Scientist: The target is the 3-keto-disaccharide hydrolase domain-containing protein from an Anaerolineae bacterium.

Target sequence: MPKWYALSPCLGEEDFTDFVLEVDATQVAGPDHNLYGVMIRYYDATKDYCFGVPGDGNYTLVYDNLDVDEPTTKLIHWKYSSAIKTGANTNHIKVVAIGNKIELYVNDEFLETIQDDRVSSGTVGFIVSTSDKGGSHIRFDNVMVTAPE

Starting binder sequence: MKIKKLRLNATIPIILGRDEDGDPIIIPKFSDDDIEIIIDAELLKFLEEIYKETGKPAEFKVGNYVIVVRLPEKDDDEINNIIKVIPLEFEE

The two are predicted to dock like this:
Amino acid sequence: MPKWYALSPCLGEEDFTDFVLEVDATQVAGPDHNLYGVMIRYYDATKDYCFGVPGDGNYTLVYDNLDVDEPTTKLIHWKYSSAIKTGANTNHIKVVAIGNKIELYVNDEFLETIQDDRVSSGTVGFIVSTSDKGGSHIRFDNVMVTAPE
Amino acid sequence: MKIKKLRLNATIPIILGRDEDGDPIIIPKFSDDDIEIIIDAELLKFLEEIYKETGKPAEFKVGNYVIVVRLPEKDDDEINNIIKVIPLEFEE
Repeated sequence: MPKWYALSPCLGEEDFTDFVLEVDATQVAGPDHNLYGVMIRYYDATKDYCFGVPGDGNYTLVYDNLDVDEPTTKLIHWKYSSAIKTGANTNHIKVVAIGNKIELYVNDEFLETIQDDRVSSGTVGFIVSTSDKGGSHIRFDNVMVTAPE
Repeated sequence: MKIKKLRLNATIPIILGRDEDGDPIIIPKFSDDDIEIIIDAELLKFLEEIYKETGKPAEFKVGNYVIVVRLPEKDDDEINNIIKVIPLEFEE
């Protein structure tokens, strides 16, 4: 086993239920179709929601549960929005989670609301995906987590 | 405890080396203002090998962050590998 490999999470100290998450995200390099975005309600290392906003103007929302054979549920499967700036531009990503309701915003424009009750609390984070070639470079700036009003 | 406004100012380098035993090393670097995530082919290959060997996402700590590697389900060509980055601490 590698010395640096952690087998159990230390993540329970940051446990958000209702929140507003905001971040400025920029694809500095890499193909426009590679996913980047935010993760919410990361629970016990096995469950979370991921909101992806790749540089091609599409967005997605998935639920992951690594305790089952087919972990990924696509709550929103790739939708186009003109609110998303393409290429190397910066997008302001905002997620409002209140109870079962997850509201998605980019650049101050509302995209969609999803209701899902599978995970009600957990921590937040960031996601980056890429093809087999690598080369993705994403910058996240001005991250804020606040209480909803 | 209520969630308060927090700001994160860090760059997360995803740079792998190996120690004298051949075990991977993650060398964290911090910067003053941003979180930067750089994924190259060598890092991606290493993270995929961990996932294939264990059948579970690799979790490892880099500075104040945990990095989790998630391979997509079969036939999901649009998201081949998802790297999740979780902050361990927030400033108030």

Colleague: Every structure, and every gain, loss or tie in binding, is computed rather than measured.

Scientist: If Leu6Phe and Asp19Gly were the only differences from the starting binder, would predicted binding remain the same?

Colleague: No, it would decrease. Leu6, on the binder's first strand, only grazes target Val143, Met144 and Val145, while Asp19, on the second, has no lasting contact. The mutant cannot be placed reliably on the target. A bulkier ring or a strand loosened by glycine could be responsible.

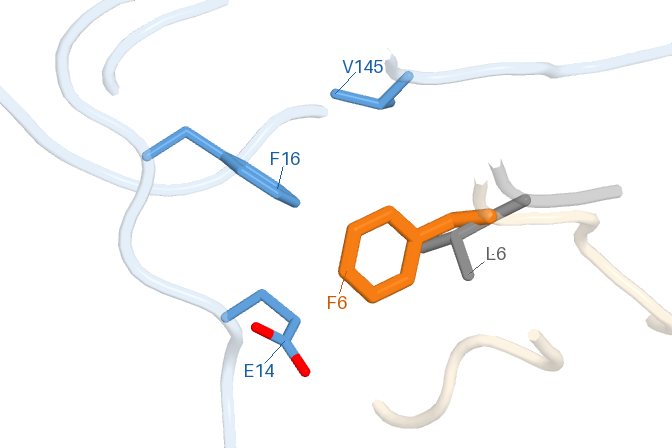
Leu6Phe near target Glu14, Phe16 and Val145, with the old side chain gray, the new one orange and target residues blue. Dashes in these pictures mark polar contacts in a single prediction; the text follows the consensus of the predictions, so the two can differ.

Scientist: Does Asp40Asn make this a weaker binder in the predictions?

Colleague: No, predicted binding is essentially unchanged. The binder's loop residue Asp40 brushes target Gly134 and Gly135, and asparagine brushes only Gly134. With no salt bridge to lose, the charge seems dispensable.

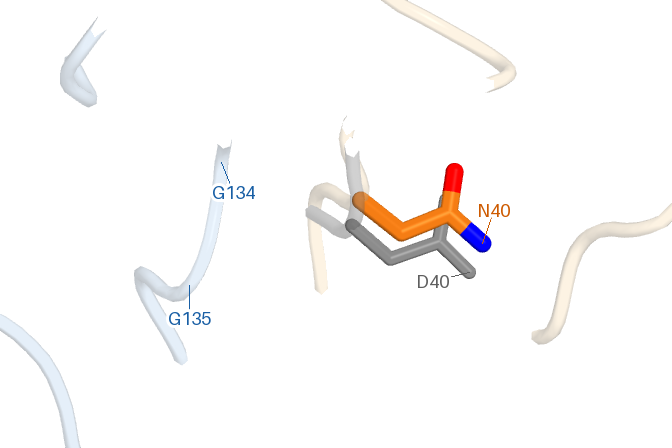
Asp40Asn beside target Gly134 and Gly135.

Scientist: Would Val85Met likely compromise the binder's hold?

Colleague: Unlikely; the modelled hold stays about the same. Val85, on the binder's seventh strand, rests against target Phe126 and shares a backbone hydrogen bond with it. Methionine keeps the bond, though both it and binder Pro87 lose their packing there. The backbone pairing may matter more than the side chain.

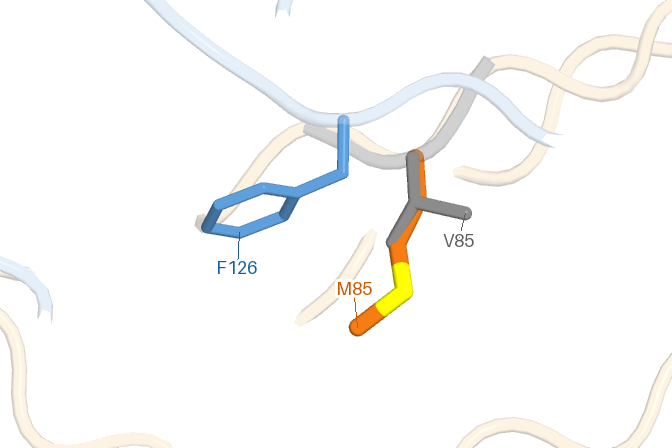
Val85Met next to target Phe126.

Scientist: How would you classify the effect of Leu88Phe on predicted affinity: enhancing, neutral or detrimental?

Colleague: Detrimental. Leu88, in the binder's tail, lightly touches target Cys10 and Leu11, and with phenylalanine no dependable complex emerges. The ring may be too bulky, but such faint contacts don't really explain the loss.

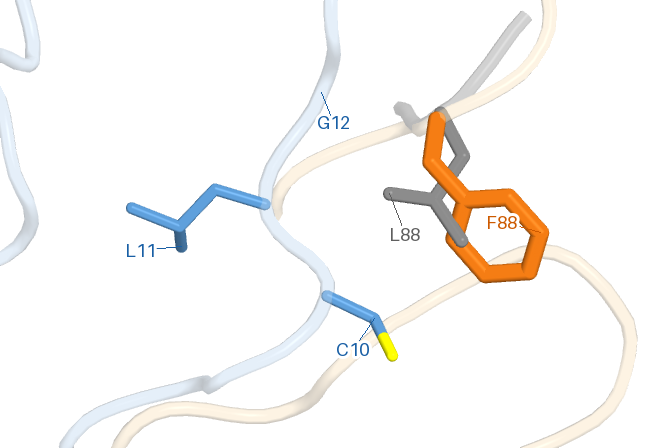
Leu88Phe near target Cys10, Leu11 and Gly12.

Scientist: With only Leu6Pro and Glu78Gln added, would computed binding remain the same?

Colleague: Yes, roughly. Proline settles against target Val143, which Leu6 only skims, and nearby contacts reshuffle: binder Lys4 gains target Phe16, while binder Leu8 leaves Val143. The binder's loop residue Glu78 lies against target Trp78 and hydrogen-bonds to it, whereas glutamine just grazes Trp78 and His33. Gains and losses may cancel.

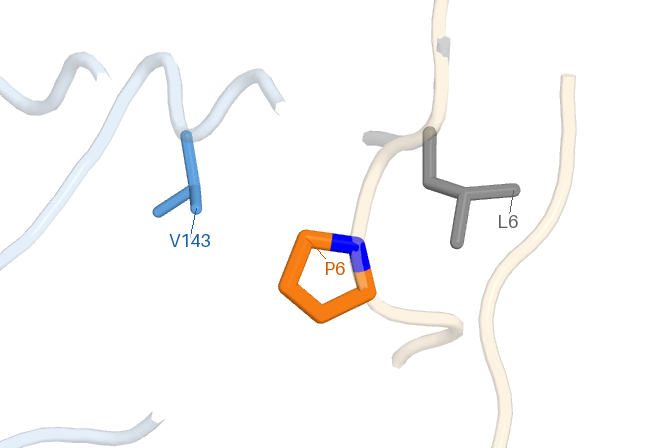
Leu6Pro beside target Val143, with the old binder overlaid on the new pose.

Scientist: Do Asp34Gly and Ile82Phe make a weaker predicted binder?

Colleague: No, it comes out about level. Glycine removes the salt bridge from the binder's fourth strand to target Arg139. On the seventh strand, phenylalanine keeps isoleucine's contact with target Ile127 and extends to Ser129. The two changes could offset each other, or neither may matter much.

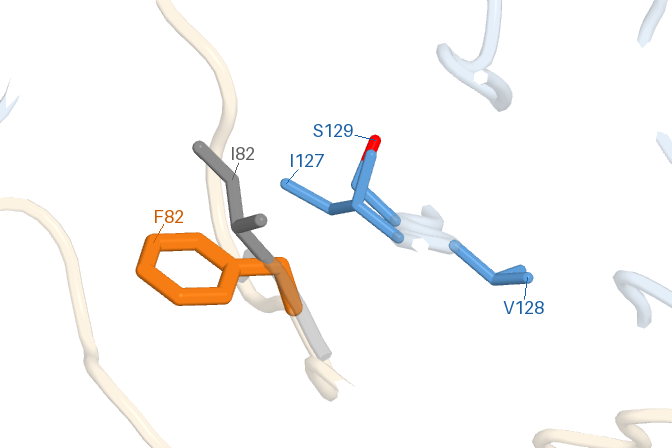
Ile82Phe alongside target Ile127, Val128 and Ser129.

Scientist: Would Lys61Gln with Glu78Tyr likely compromise the hold?

Colleague: Unlikely; the predicted hold hardly moves. On the binder's fifth strand, glutamine reaches target Leu7, where lysine has no regular partner. Tyrosine gives up glutamate's hydrogen bond to target Trp78, but nestles against that residue and His33, and hydrogen-bonds to target Asp56 and, through a backbone bond, Ser129. These extra contacts bring no evident benefit.

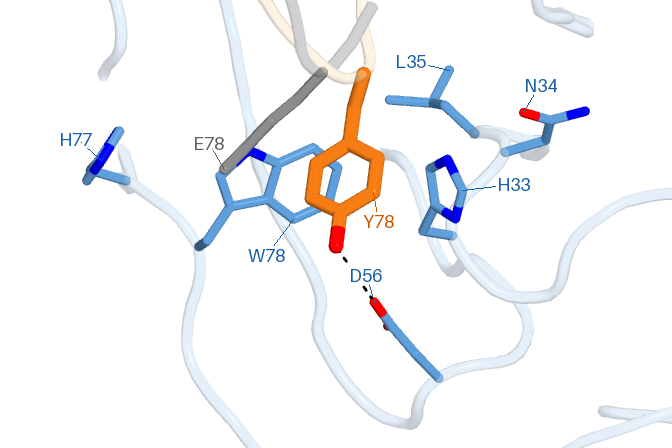
Glu78Tyr among target His33, Asn34, Leu35, Asp56, His77 and Trp78.

Scientist: Are Pro24Glu and Ile83Arg together enhancing, neutral or detrimental for computed affinity?

Colleague: Detrimental. Pro24, on the binder's third strand, leans on target Pro2, and Ile83, on the seventh, pairs its backbone with target Val128. The mutant's position is uncertain, so its contacts are unknown. Arginine may disturb a pairing suited to branched, nonpolar residues, but losing the proline could matter as much.

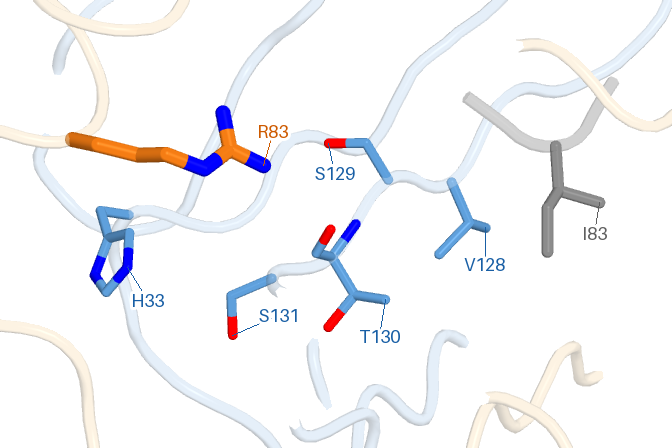
Ile83Arg near target His33 and Val128 through Ser131, with the mutant overlaid on the earlier design's pose.

Scientist: If Phe46Ile and Asn80Leu were the only differences, would modelled binding remain the same?

Colleague: Yes, more or less. Neither residue at position 46 of the binder's helix consistently reaches the target. In a binder loop, Asn80 sits against target Ser131, while leucine merely skims Ser129 and Thr130, so the asparagine's contact appears to count for little.

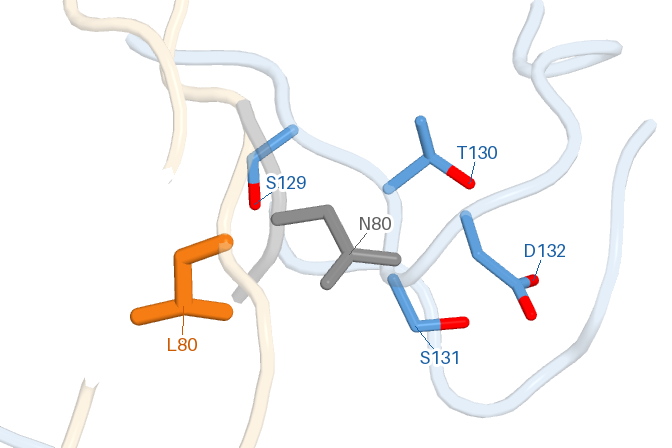
Asn80Leu near target Ser129, Thr130, Ser131 and Asp132.

Scientist: Does Ile38Val weaken the binder, by prediction?

Colleague: No, predicted binding is much as before. Valine is shorter but equally suited to the binder's fourth strand, and it keeps isoleucine's contact with target His137. Elsewhere, binder Leu8 slips off target Val143 at no apparent cost.

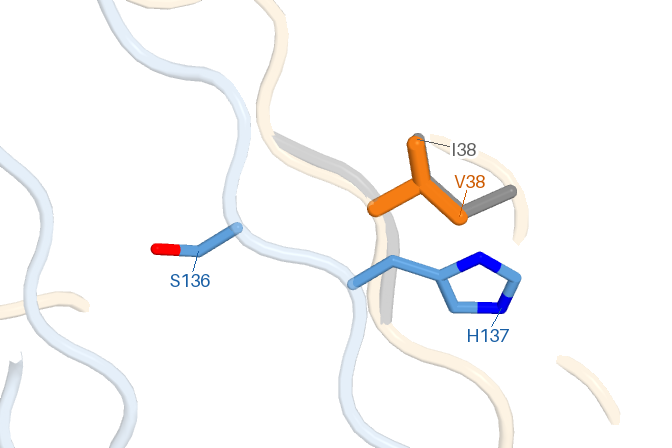
Ile38Val beside target Ser136 and His137.

Scientist: Would Lys84Leu with Phe90Leu likely compromise the hold?

Colleague: Yes, the modelled hold weakens, and the mutant finds no trustworthy placement. Lys84, on the binder's seventh strand, lies along target Met39 and forms salt bridges with Asp48 and Asp64, which leucine cannot do. Phe90, in the binder's tail, covers target Glu14, Phe16, Val124 and Val145, a patch leucine would probably fill less well. Either loss could be to blame.

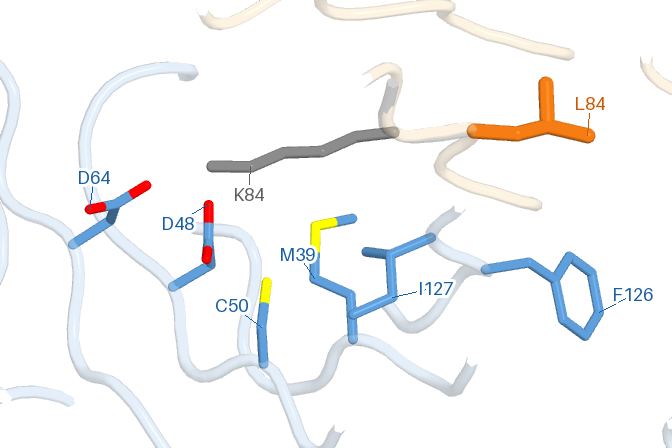
Lys84Leu among target Met39, Asp48, Cys50, Asp64, Phe126 and Ile127, with the mutant overlaid on the earlier design's pose.

Scientist: How do Phe60Leu and Glu89Pro classify for predicted affinity?

Colleague: Detrimental, with no reliable bound structure. Phe60, on the binder's fifth strand, meets target Trp4, and leucine would give up that aromatic pairing. Glu89 has no stable contact, but proline could constrain the binder's tail just before Phe90. Their effects can't be separated.

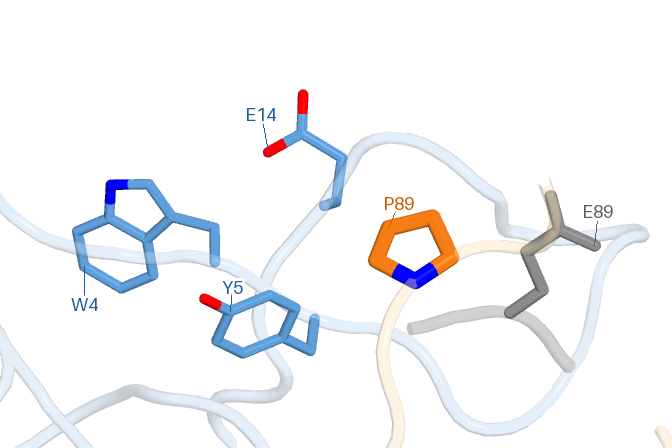
Glu89Pro near target Trp4, Tyr5 and Glu14.

Scientist: If Asn81Tyr and Ile82Phe were the only differences from the running best, would predicted binding remain the same?

Colleague: No, it would increase, and this mutant replaces the starting design as the running best. In the loop entering the binder's seventh strand, tyrosine keeps asparagine's backbone hydrogen bond to target Thr130 and adds contact with Asp132. Phenylalanine again spans target Ile127 and Ser129. The rings plausibly cover more surface around an intact backbone pairing. Ile82Phe brought no net gain alongside Asp34Gly, but neither change here appears alone, so the credit stays with the pair.

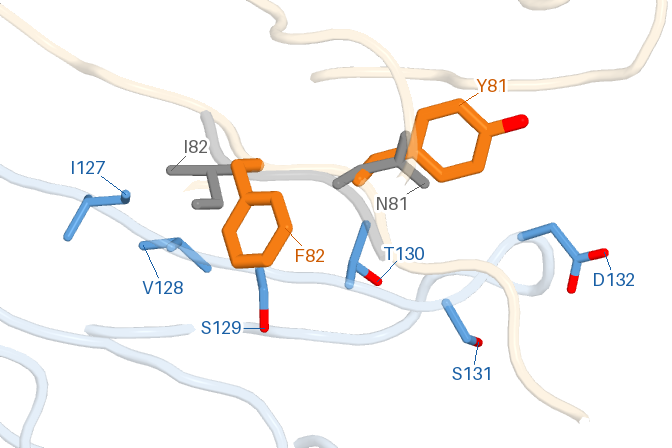
Asn81Tyr and Ile82Phe along target Ile127 through Asp132.

Scientist: Does Ile14Thr make that design a weaker binder in the model?

Colleague: No, computed binding is about the same, so isoleucine stays. Neither residue holds a contact with the target from this spot on the binder's second strand. Binder Lys61 picks up target Leu7, to no clear effect.

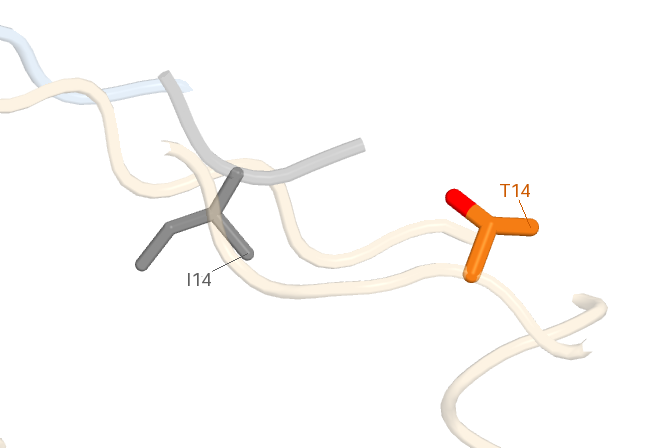
Ile14Thr, with the old binder overlaid on the new pose and no target residue close enough to draw.

Scientist: Would Pro13Leu likely compromise the hold?

Colleague: Unlikely; the predicted hold tightens, and the change is carried forward. Pro13 has no persistent contact, whereas leucine lies against target Arg139. Its neighbors in the binder engage too: Thr11 hydrogen-bonds to target Asp141, Ile14 pairs its backbone with target Ile138, and Leu16 meets target Thr130. Proline lacks an amide hydrogen and fits strands poorly, so removing it probably frees this second strand to pair with the target.

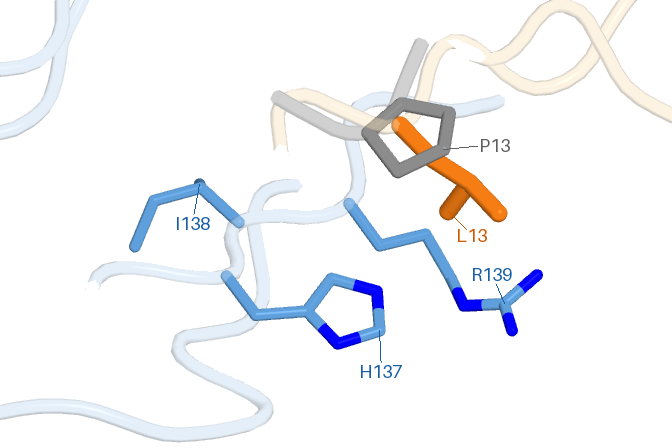
Pro13Leu beside target His137, Ile138 and Arg139.

Scientist: Are Leu43Asp and Glu78Asp together enhancing, neutral or detrimental for predicted affinity?

Colleague: Strongly enhancing, and both are kept. Leu43, in the binder's helix, touches target Trp4. Aspartate retains that contact, adds a hydrogen bond to Trp4 and reaches target Pro2. Binder Ile38 and Ile39 also engage Trp4, and binder Ile12 gains target Phe140, though binder Phe60 leaves target Ala6. Glu78 by now only brushes target His33, and its replacement sits against target Asp132, where like charges should repel. The closer grip on Trp4 is thus the likelier explanation, but no mutant isolates it.

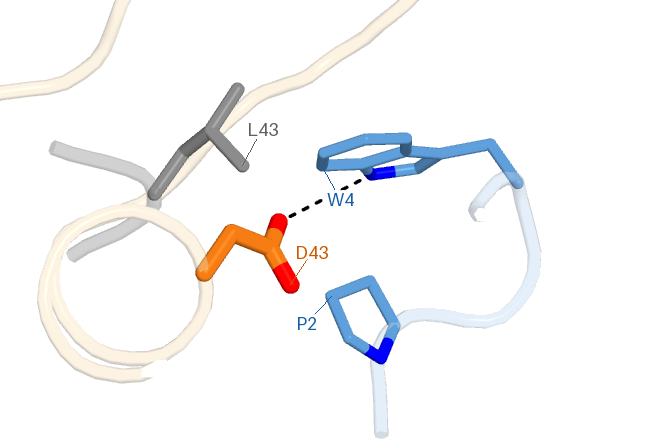
Leu43Asp beside target Pro2 and Trp4.

Scientist: Which design is best overall?

Colleague: That last mutant, carrying Pro13Leu, Leu43Asp, Glu78Asp, Asn81Tyr and Ile82Phe. It is predicted to bind far better than the start, with a confidently modelled interface.

Final sequence: MKIKKLRLNATILIILGRDEDGDPIIIPKFSDDDIEIIIDAEDLKFLEEIYKETGKPAEFKVGNYVIVVRLPEKDDDDINYFIKVIPLEFEE

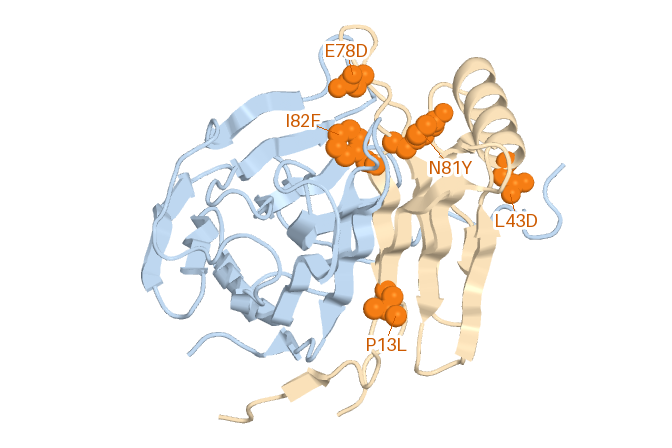
The final complex, with the target pale blue, the binder pale orange and side chains that differ from the start as orange spheres.

Scientist: What does this target want from a binder?

Colleague: The predictions favor backbone pairing along its strands, backed by nonpolar side chains. Binder Tyr81, Ile83 and Val85 pair with target Thr130, Val128 and Phe126. Binder Ile12, Ile14 and Leu16 pair with target Phe140, Ile138 and Ser136, taking over the role of the fourth strand in the starting design. Binder Leu6 and Leu8 pair with target Val145 and Val143.

Around that framework, they favor leucine over proline at binder position 13, aromatics at 81 and 82, and a hydrogen-bonding residue at 43 beside target Trp4, although the evidence for 43, 81 and 82 comes from paired changes. Binder Lys84 and Arg70 supply positive charge for target Asp48 and Asp64, while binder Phe60 and Phe90 offer rings to target Trp4 and Phe16.

They disfavor phenylalanine at binder position 88 and, less certainly because each came with another change, arginine at 83 or leucine in place of Phe60, Lys84 or Phe90. Extra contacts alone, like those of tyrosine at 78, do not ensure better predicted binding.